User: The target is a DUF4304 domain-containing protein from Bacteroidota, possibly just one domain of it.

Target: MNKKDLVKFLDEIFLPLDFKRKGNNWVSNGNIINKIVNLQKSQYSNSYYINYGYVLNSLPLDNFTYHVDNRLASKDKSEQELITDLLNLENDIDSEKRLVLLGNIINSKIVEEIKFISKEEDILRILKAREHLYTIPPFVLKYFDLRVK

Starting minibinder: MSSKEELKLAKEYAKRLIKILRKARKEAKKKGNTDAEDIVKLMAKLLKKEDPELYTLIKEKLSNQIKVLIYREVKKYFGTPILEYLVKFLFIN

Here is the predicted structure of the unmutated complex.
């Protein structure tokens, strides 16, 4: 399968969730929270990353694209290797099998979170649940009265 | 420091860090080593040797705001396993 097939697959997941695609970005603009999903190509191979994040409309973005950013990933080494392999379009994984497995992972790790985000308290809940806050801009942490853990 | 100055510094420091990280990955690959933790450890060693000013800035001087900007710039070029260990390097003494 190629990038065009992967983009079509992501359309099938995110367009029904009130996202609109512009290039490699899927954006859902809410009254309080904007949601962004991004398909990023690797510089060195036909491999991809799936980034996602949130913008609080009450806060300036300053030099950032998202106030809270994430990447489709896993703390479990074998699951992370699977994610990497499924997003590497140079390997010969069967296209139907690739999309079933990738779809399950995207649904469990991205869709199940992102579809329930509408208010600032939802963002606070996500921040409190993160393993760490090192990559969250300090002004966002200050807004929520959080400290780096 | 102004927002424009912070971004300019972060982009400069990220460019220097990316150069060393690419070198570390290339050197590790020559020895058959693709382990992300080992690559970032080698990057830290090379940075301390070849750009000690930046090493000191990261470990002792830079604000967390600038470090987040550096991280976001590096994220444009590197995958998750390397980025996970880079977070530890940038933010944990």
């Amino acid at each position: 399968m190629n990038k065009k097939d992967l983009v079509k697959f992501l359309d099938e997941i995110f367009l029904p969730l009130d996202f609109k695609r512009k290039g490699n970005n899927w954006v859902s603009n809410g009254n309080i929270i904007n949601k962004i999903v991004n398909l990023q190509k690797s510089q060195y191979s036909n491999s991809y990353y799936i980034n996602y994040g949130y913008v609080l409309n009450s806060l300036p973005l300053d030099n950032f694209t998202y106030h809270v950013d994430n990447r489709l990933a896993s703390k479990d080494k074998s699951e992370q290797e699977l994610i990497t392999d499924l997003l590497n379009l140079e390997n010969d994984i069967d296209s139907e099998k690739r999309l079933v497995l990738l779809g399950n992972i995207i649904n469990s790790k991205i869709v199940e979170e992102i579809k329930f985000i509408s208010k600032e308290e939802d963002i606070l809940r996500i921040l409190k649940a993160r393993e760490h806050l090192y990559t969250i801009p300090p002004f966002v942490l200050k807004y929520f009265d959080l400290r780096v853990k | 420091m102004s927002s424009k100055e912070e971004l300019k510094l972060a982009k400069e420091y990220a460019k220097r860090l990316i150069k060393i990280l690419r070198k570390a990955r290339k050197e590790a690959k020559k020895k058959g080593n693709t382990d992300a933790e080992d690559i970032v450890k080698l990057m830290a060693k090379l940075l301390k040797k070849e750009d000690p000013e930046l090493y000191t800035l990261i470990k002792e001087k830079l604000s967390n705001q600038i470090k987040v900007l550096i991280y976001r710039e590096v994220k444009k070029y590197f995958g998750t396993p390397i980025l996970e260990y880079l977070v530890k390097f940038l933010f944990i003494n």

What is the site like?

Reply: It spans target strands carrying Gln40, Tyr49, Asp69 and Arg71, and loops presenting Tyr44, Phe64 and Tyr134. The binder's fourth helix supplies much of the interface, helped by its first and fifth. All structures and binding effects here are computed, not measured.

User: Explain what swapping binder arginine 22 to histidine and leucine 83 to phenylalanine does.

Reply: It impairs predicted binding, so the start remains the working design. In the first helix, His22 keeps the hydrogen bond to target Tyr44 and adds packing. In the fifth, Phe83 rests against target Arg71, which leucine only grazed. These contacts don't explain the loss.

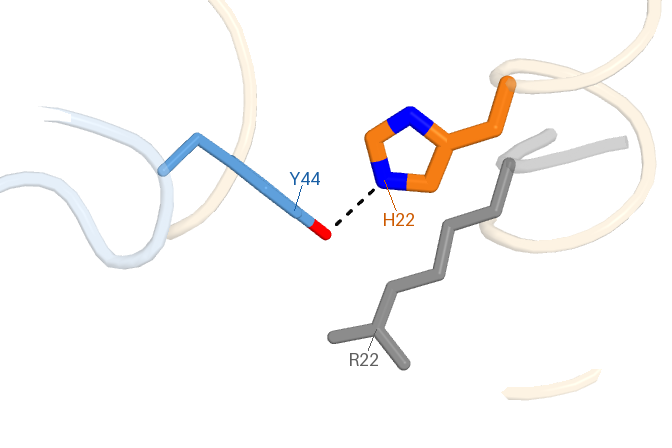
Arginine 22 to histidine beside target Tyr44, with the old side chain gray, the new orange and the target blue. Here and below, any dashes link polar atoms that lie close in one sampled model; some don't hold up in repeat predictions, and the text doesn't count them.

User: Is valine 68 to phenylalanine, with valine 87 to tyrosine, worth it?

Reply: Probably not; binding is predicted to fall sharply. Val68, in the fourth helix, nestles among target Phe64, Thr135 and Pro137, while Val87, in the fifth, meets Tyr134. Neither replacement can be placed reliably, so crowding by the larger rings is only a guess.

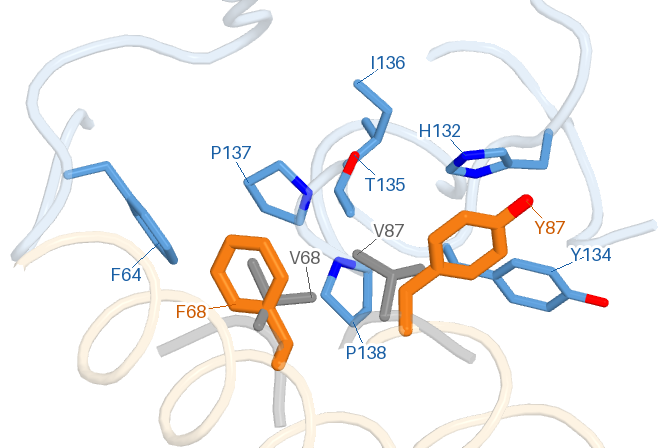
Valine 68 to phenylalanine and valine 87 to tyrosine, with target Phe64, Tyr134, Thr135 and Pro137.

User: Does asparagine 64 to valine, with valine 87 to aspartate, favour binding?

Reply: It strongly disfavours predicted binding. Val64, in the fourth helix, leans on target Pro138, which asparagine only brushed. Asp87 gives up target Tyr134 and scarcely reaches His132 and Thr135. A carboxylate plausibly suits that aromatic surface poorly, though either swap could contribute.

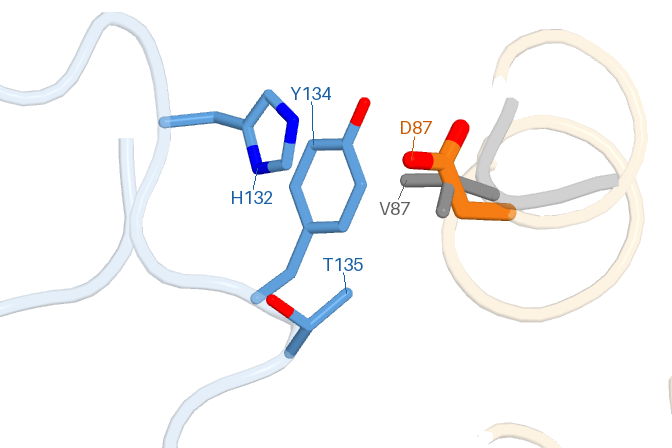
Valine 87 to aspartate, with target His132, Tyr134 and Thr135.

User: What do serine 3 to glutamine and arginine 22 to glutamate do?

Reply: They enhance predicted binding, and both enter the working design. In the first helix, Gln3 keeps the backbone hydrogen bond to target Asn63, and its longer side chain touches and hydrogen-bonds to Asp62. Glu22 retains the bond to target Tyr44 and adds packing, while binder Thr80 picks up target Ala73. Neither swap can be credited alone.

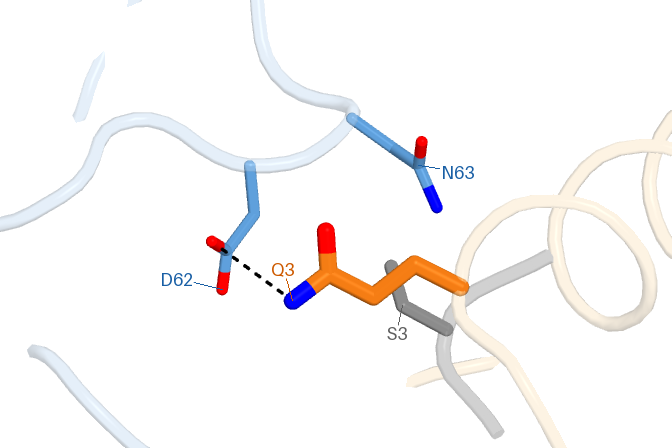
Serine 3 to glutamine, with target Asp62 and Asn63.

User: Would glutamate 22 to isoleucine and arginine 25 to tryptophan pay off?

Reply: Probably not; weaker binding is expected. Ile22 still touches target Tyr44, but its side chain cannot hydrogen-bond. One helical turn along, Trp25 loses arginine's contact with that ring and finds no lasting partner. Either loss could matter.

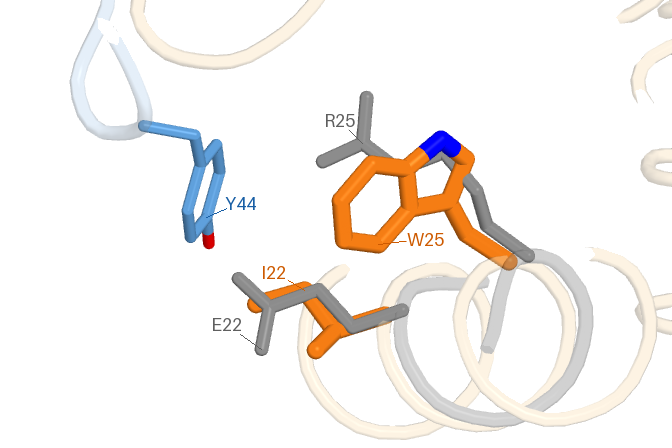
Glutamate 22 to isoleucine and arginine 25 to tryptophan, with target Tyr44.

User: Comment on glutamine 65 to asparagine with tyrosine 77 to phenylalanine.

Reply: The pair favours predicted binding and joins the working design. Both sit in the fourth helix. The shorter Asn65 still lies against target Phe64 and Pro138. Phe77, lacking the hydroxyl, keeps target Gln43 and also reaches Tyr44. A snugger fit at either position may be responsible.

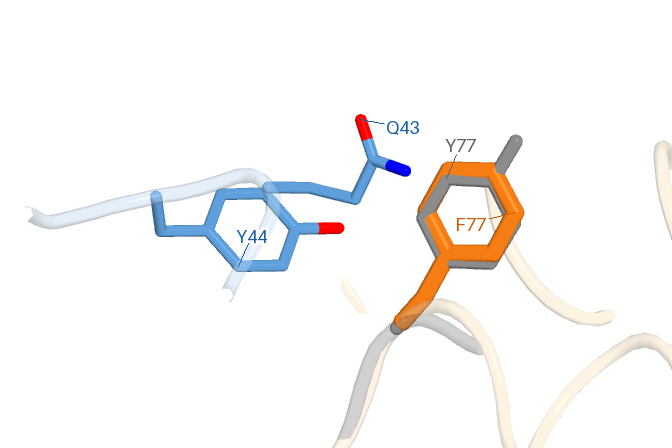
Tyrosine 77 to phenylalanine, with target Gln43 and Tyr44.

User: Explain the effect of proline 81 to phenylalanine and phenylalanine 91 to leucine.

Reply: These fifth-helix swaps greatly impair modelled binding. Phe81 presses on target Gln80, which proline hardly reached, and Leu91 keeps target Tyr134 while adding Thr135. However, binder Phe77 and Thr80 part from target Tyr44 and Ala73, and binder Gly79 loses its backbone hydrogen bond to target Tyr49. Removing a rigid proline near the helix's start may shift that stretch.

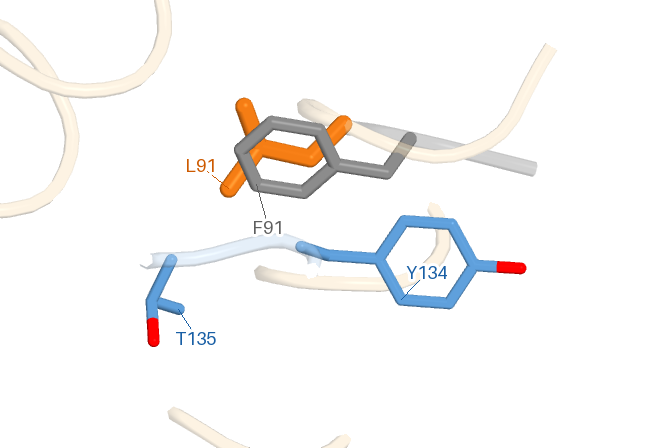
Phenylalanine 91 to leucine, with target Tyr134 and Thr135.

User: I'm thinking about glycine 79 to proline and isoleucine 92 to lysine. Worth it?

Reply: Not for binding; little change is expected, and the working design stays. Both are loop positions. Pro79 trades the backbone hydrogen bond to target Tyr49 for packing, and Lys92 lies against target Tyr134 as isoleucine did. Binder Arg25 leaves target Tyr44, while binder Lys75 loses its bond to Gln40 but escapes the like charge of Arg71. These effects may cancel.

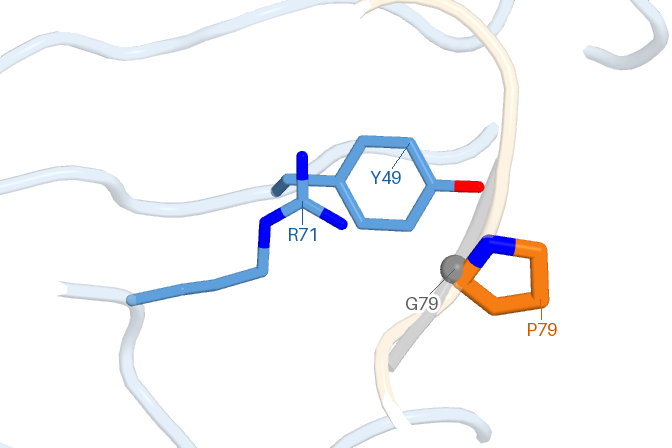
Glycine 79 to proline, with target Tyr49 and Arg71.

User: Do glutamate 6 to serine and phenylalanine 91 to valine favour or disfavour binding?

Reply: They disfavour it in the prediction. Ser6, in the first helix, loses a faint contact with target Asn63. Val91 still meets target Tyr134, but offers less surface than a ring. That may outweigh a new hydrogen bond from binder Glu84 to target His132 and new packing of binder Lys88 against Tyr134.

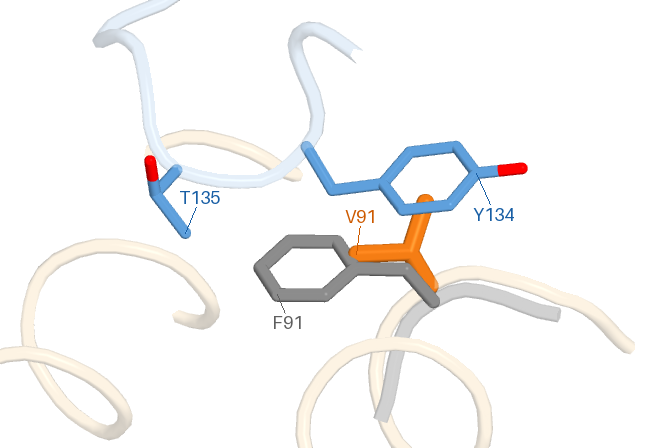
Phenylalanine 91 to valine, with target Tyr134 and Thr135.

User: What happens with glutamate 22 to leucine and isoleucine 92 to glutamate?

Reply: Predicted binding is severely impaired. Leu22 touches target Tyr44 without the hydrogen bond. Glu92 remains against target Tyr134, but puts a negative charge where hydrocarbon was. Both could hurt, even though binder Val87 gains target Thr135.

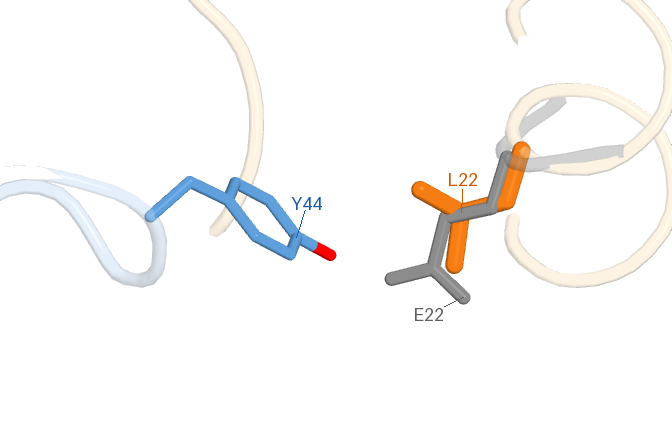
Glutamate 22 to leucine, with target Tyr44.

User: Are glutamine 3 to isoleucine and asparagine 65 to phenylalanine worthwhile?

Reply: Probably not; a large drop is predicted. Ile3 still touches target Asp62 but loses the hydrogen bonds to it and Asn63. Phe65 adds target Phe139 to Phe64 and Pro138, yet its bulk may displace the helix: binder Leu69 and Phe77 leave target Asn63 and Tyr44, and binder Lys75 loses its bond to the target's Asn70 backbone.

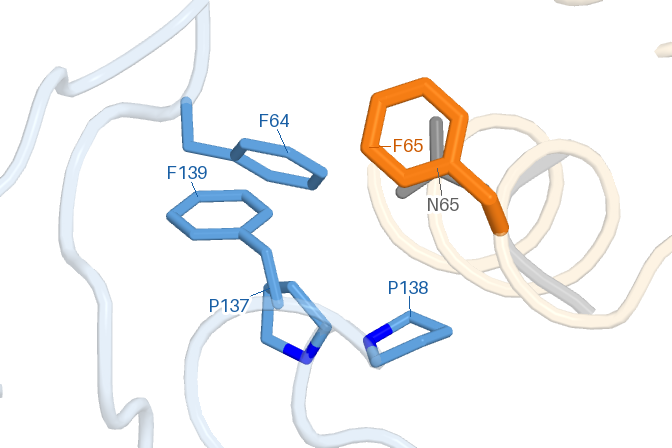
Asparagine 65 to phenylalanine, with target Phe64, Pro137, Pro138 and Phe139.

User: Comment on whether arginine 25 to glutamine, with phenylalanine 77 to tyrosine, helps or hurts.

Reply: It does neither appreciably in the prediction, so the working design stands. Gln25 slips away from target Tyr44, while Tyr77 keeps both Gln43 and Tyr44. This suggests that binder Arg25 is dispensable and that either ring serves at 77.

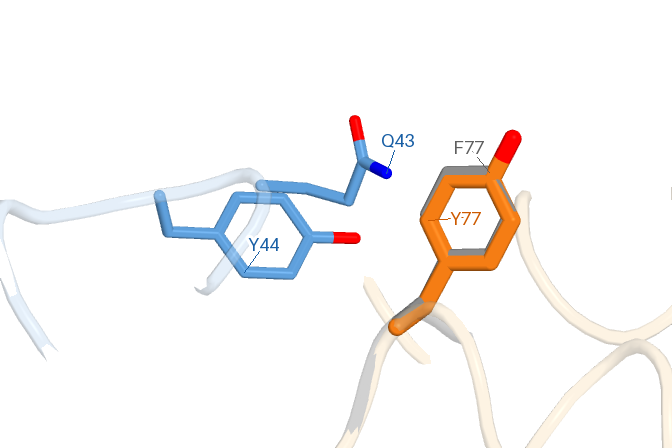
Phenylalanine 77 to tyrosine, with target Gln43 and Tyr44.

User: Explain what tyrosine 71 to leucine and phenylalanine 77 to methionine do.

Reply: They impair computed binding heavily. In the fourth helix, position 71 switches from target Thr135 to Tyr134, while Met77 keeps Gln43 and Tyr44. Binder Val68 trades target Pro137 for Ile136, and binder Arg72 gains Thr135 and the His67 backbone, but binder Arg25 and Asn65 lose Tyr44 and Pro138. One or both rings may help seat the helix.

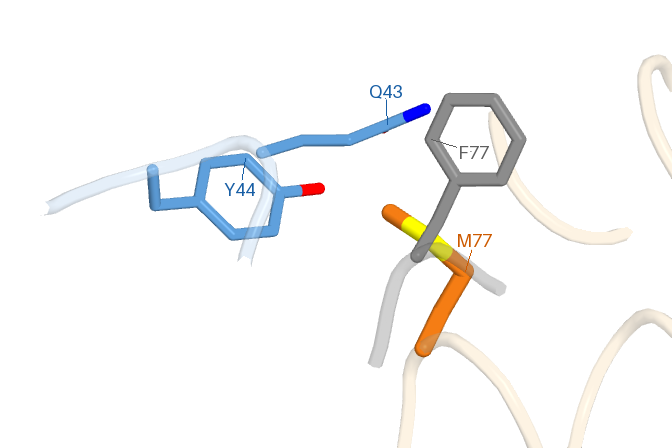
Phenylalanine 77 to methionine, with target Gln43 and Tyr44.

User: Is a design with arginine 25 to lysine and lysine 76 to arginine worth it?

Reply: Not for binding; about the same is expected, and neither swap is kept. Lys25 has no stable hold on target Tyr44. In the fourth helix, Arg76 preserves the hydrogen bond to target Gln40, presumably because it comes from the binder's backbone.

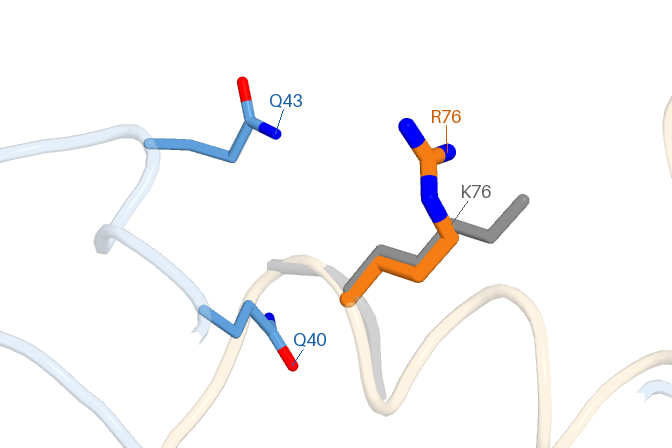
Lysine 76 to arginine, with target Gln40 and Gln43.

User: Does asparagine 65 to serine, with arginine 72 to asparagine, favour binding?

Reply: It disfavours predicted binding. Ser65 keeps target Pro138 but loses Phe64. Arg72, in the fourth helix, lies against target Phe64, forms a salt bridge with Asp69 and hydrogen-bonds to the Tyr66 backbone; short, neutral asparagine merely skims Phe64 and Asp69. Binder Glu22 also loses its bond to target Tyr44, and binder Val68 and Leu69 leave Pro137 and Asn63. The lost charge pair probably contributes.

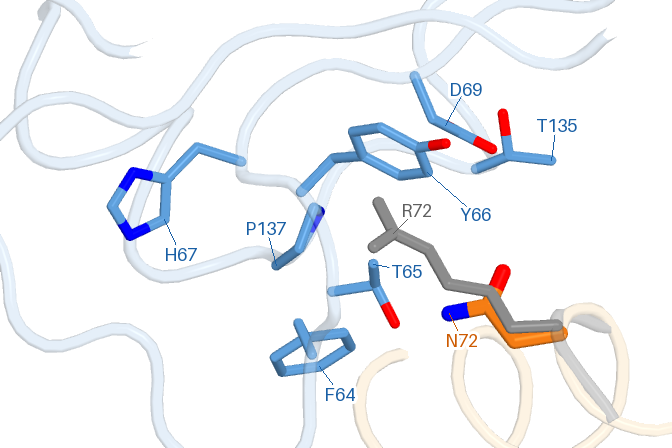
Arginine 72 to asparagine, with target Phe64, Tyr66 and Asp69.

User: Which design is best overall, and what does this target want?

Reply: The design carrying Gln3, Glu22, Asn65 and Phe77 is predicted to bind far better than the start, with a confidently modelled interface.

Its sequence: MSQKEELKLAKEYAKRLIKILEKARKEAKKKGNTDAEDIVKLMAKLLKKEDPELYTLIKEKLSNNIKVLIYREVKKFFGTPILEYLVKFLFIN

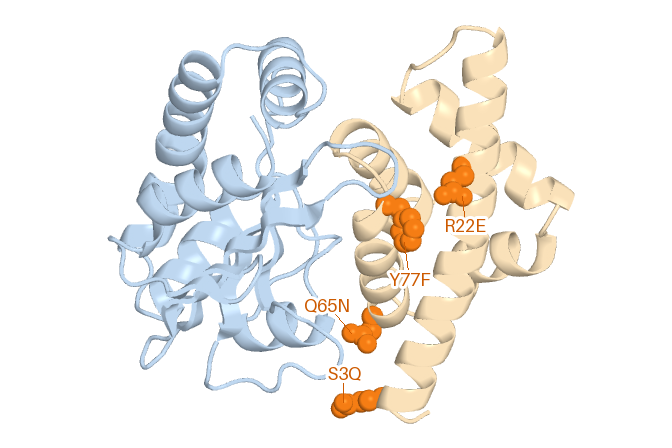
The whole final complex, with the target pale blue, the binder pale orange and side chains that differ from the start as orange spheres.

Because the swaps come in pairs, preferences at single positions are inferences. The predictions favour a fourth helix with compact Asn65 and Val68 against target Phe64 and the nearby prolines, positive Arg72 and Lys75 at target Asp69, and aromatic rings at 71 and 77. In the first helix, they favour hydrogen-bonding Gln3 and Glu22, facing target Asp62 and Tyr44. Around target Tyr134, they favour hydrophobic Val87, Phe91 and Ile92, though lysine appears tolerated at 92. Binder positions 25, 76 and 79 seem more forgiving.

The swaps to avoid, by these predictions, put large rings at 65, 68, 81 or 87, acids at 87 or 92, purely hydrocarbon side chains at 3 or 22, or smaller residues at 72 or 91.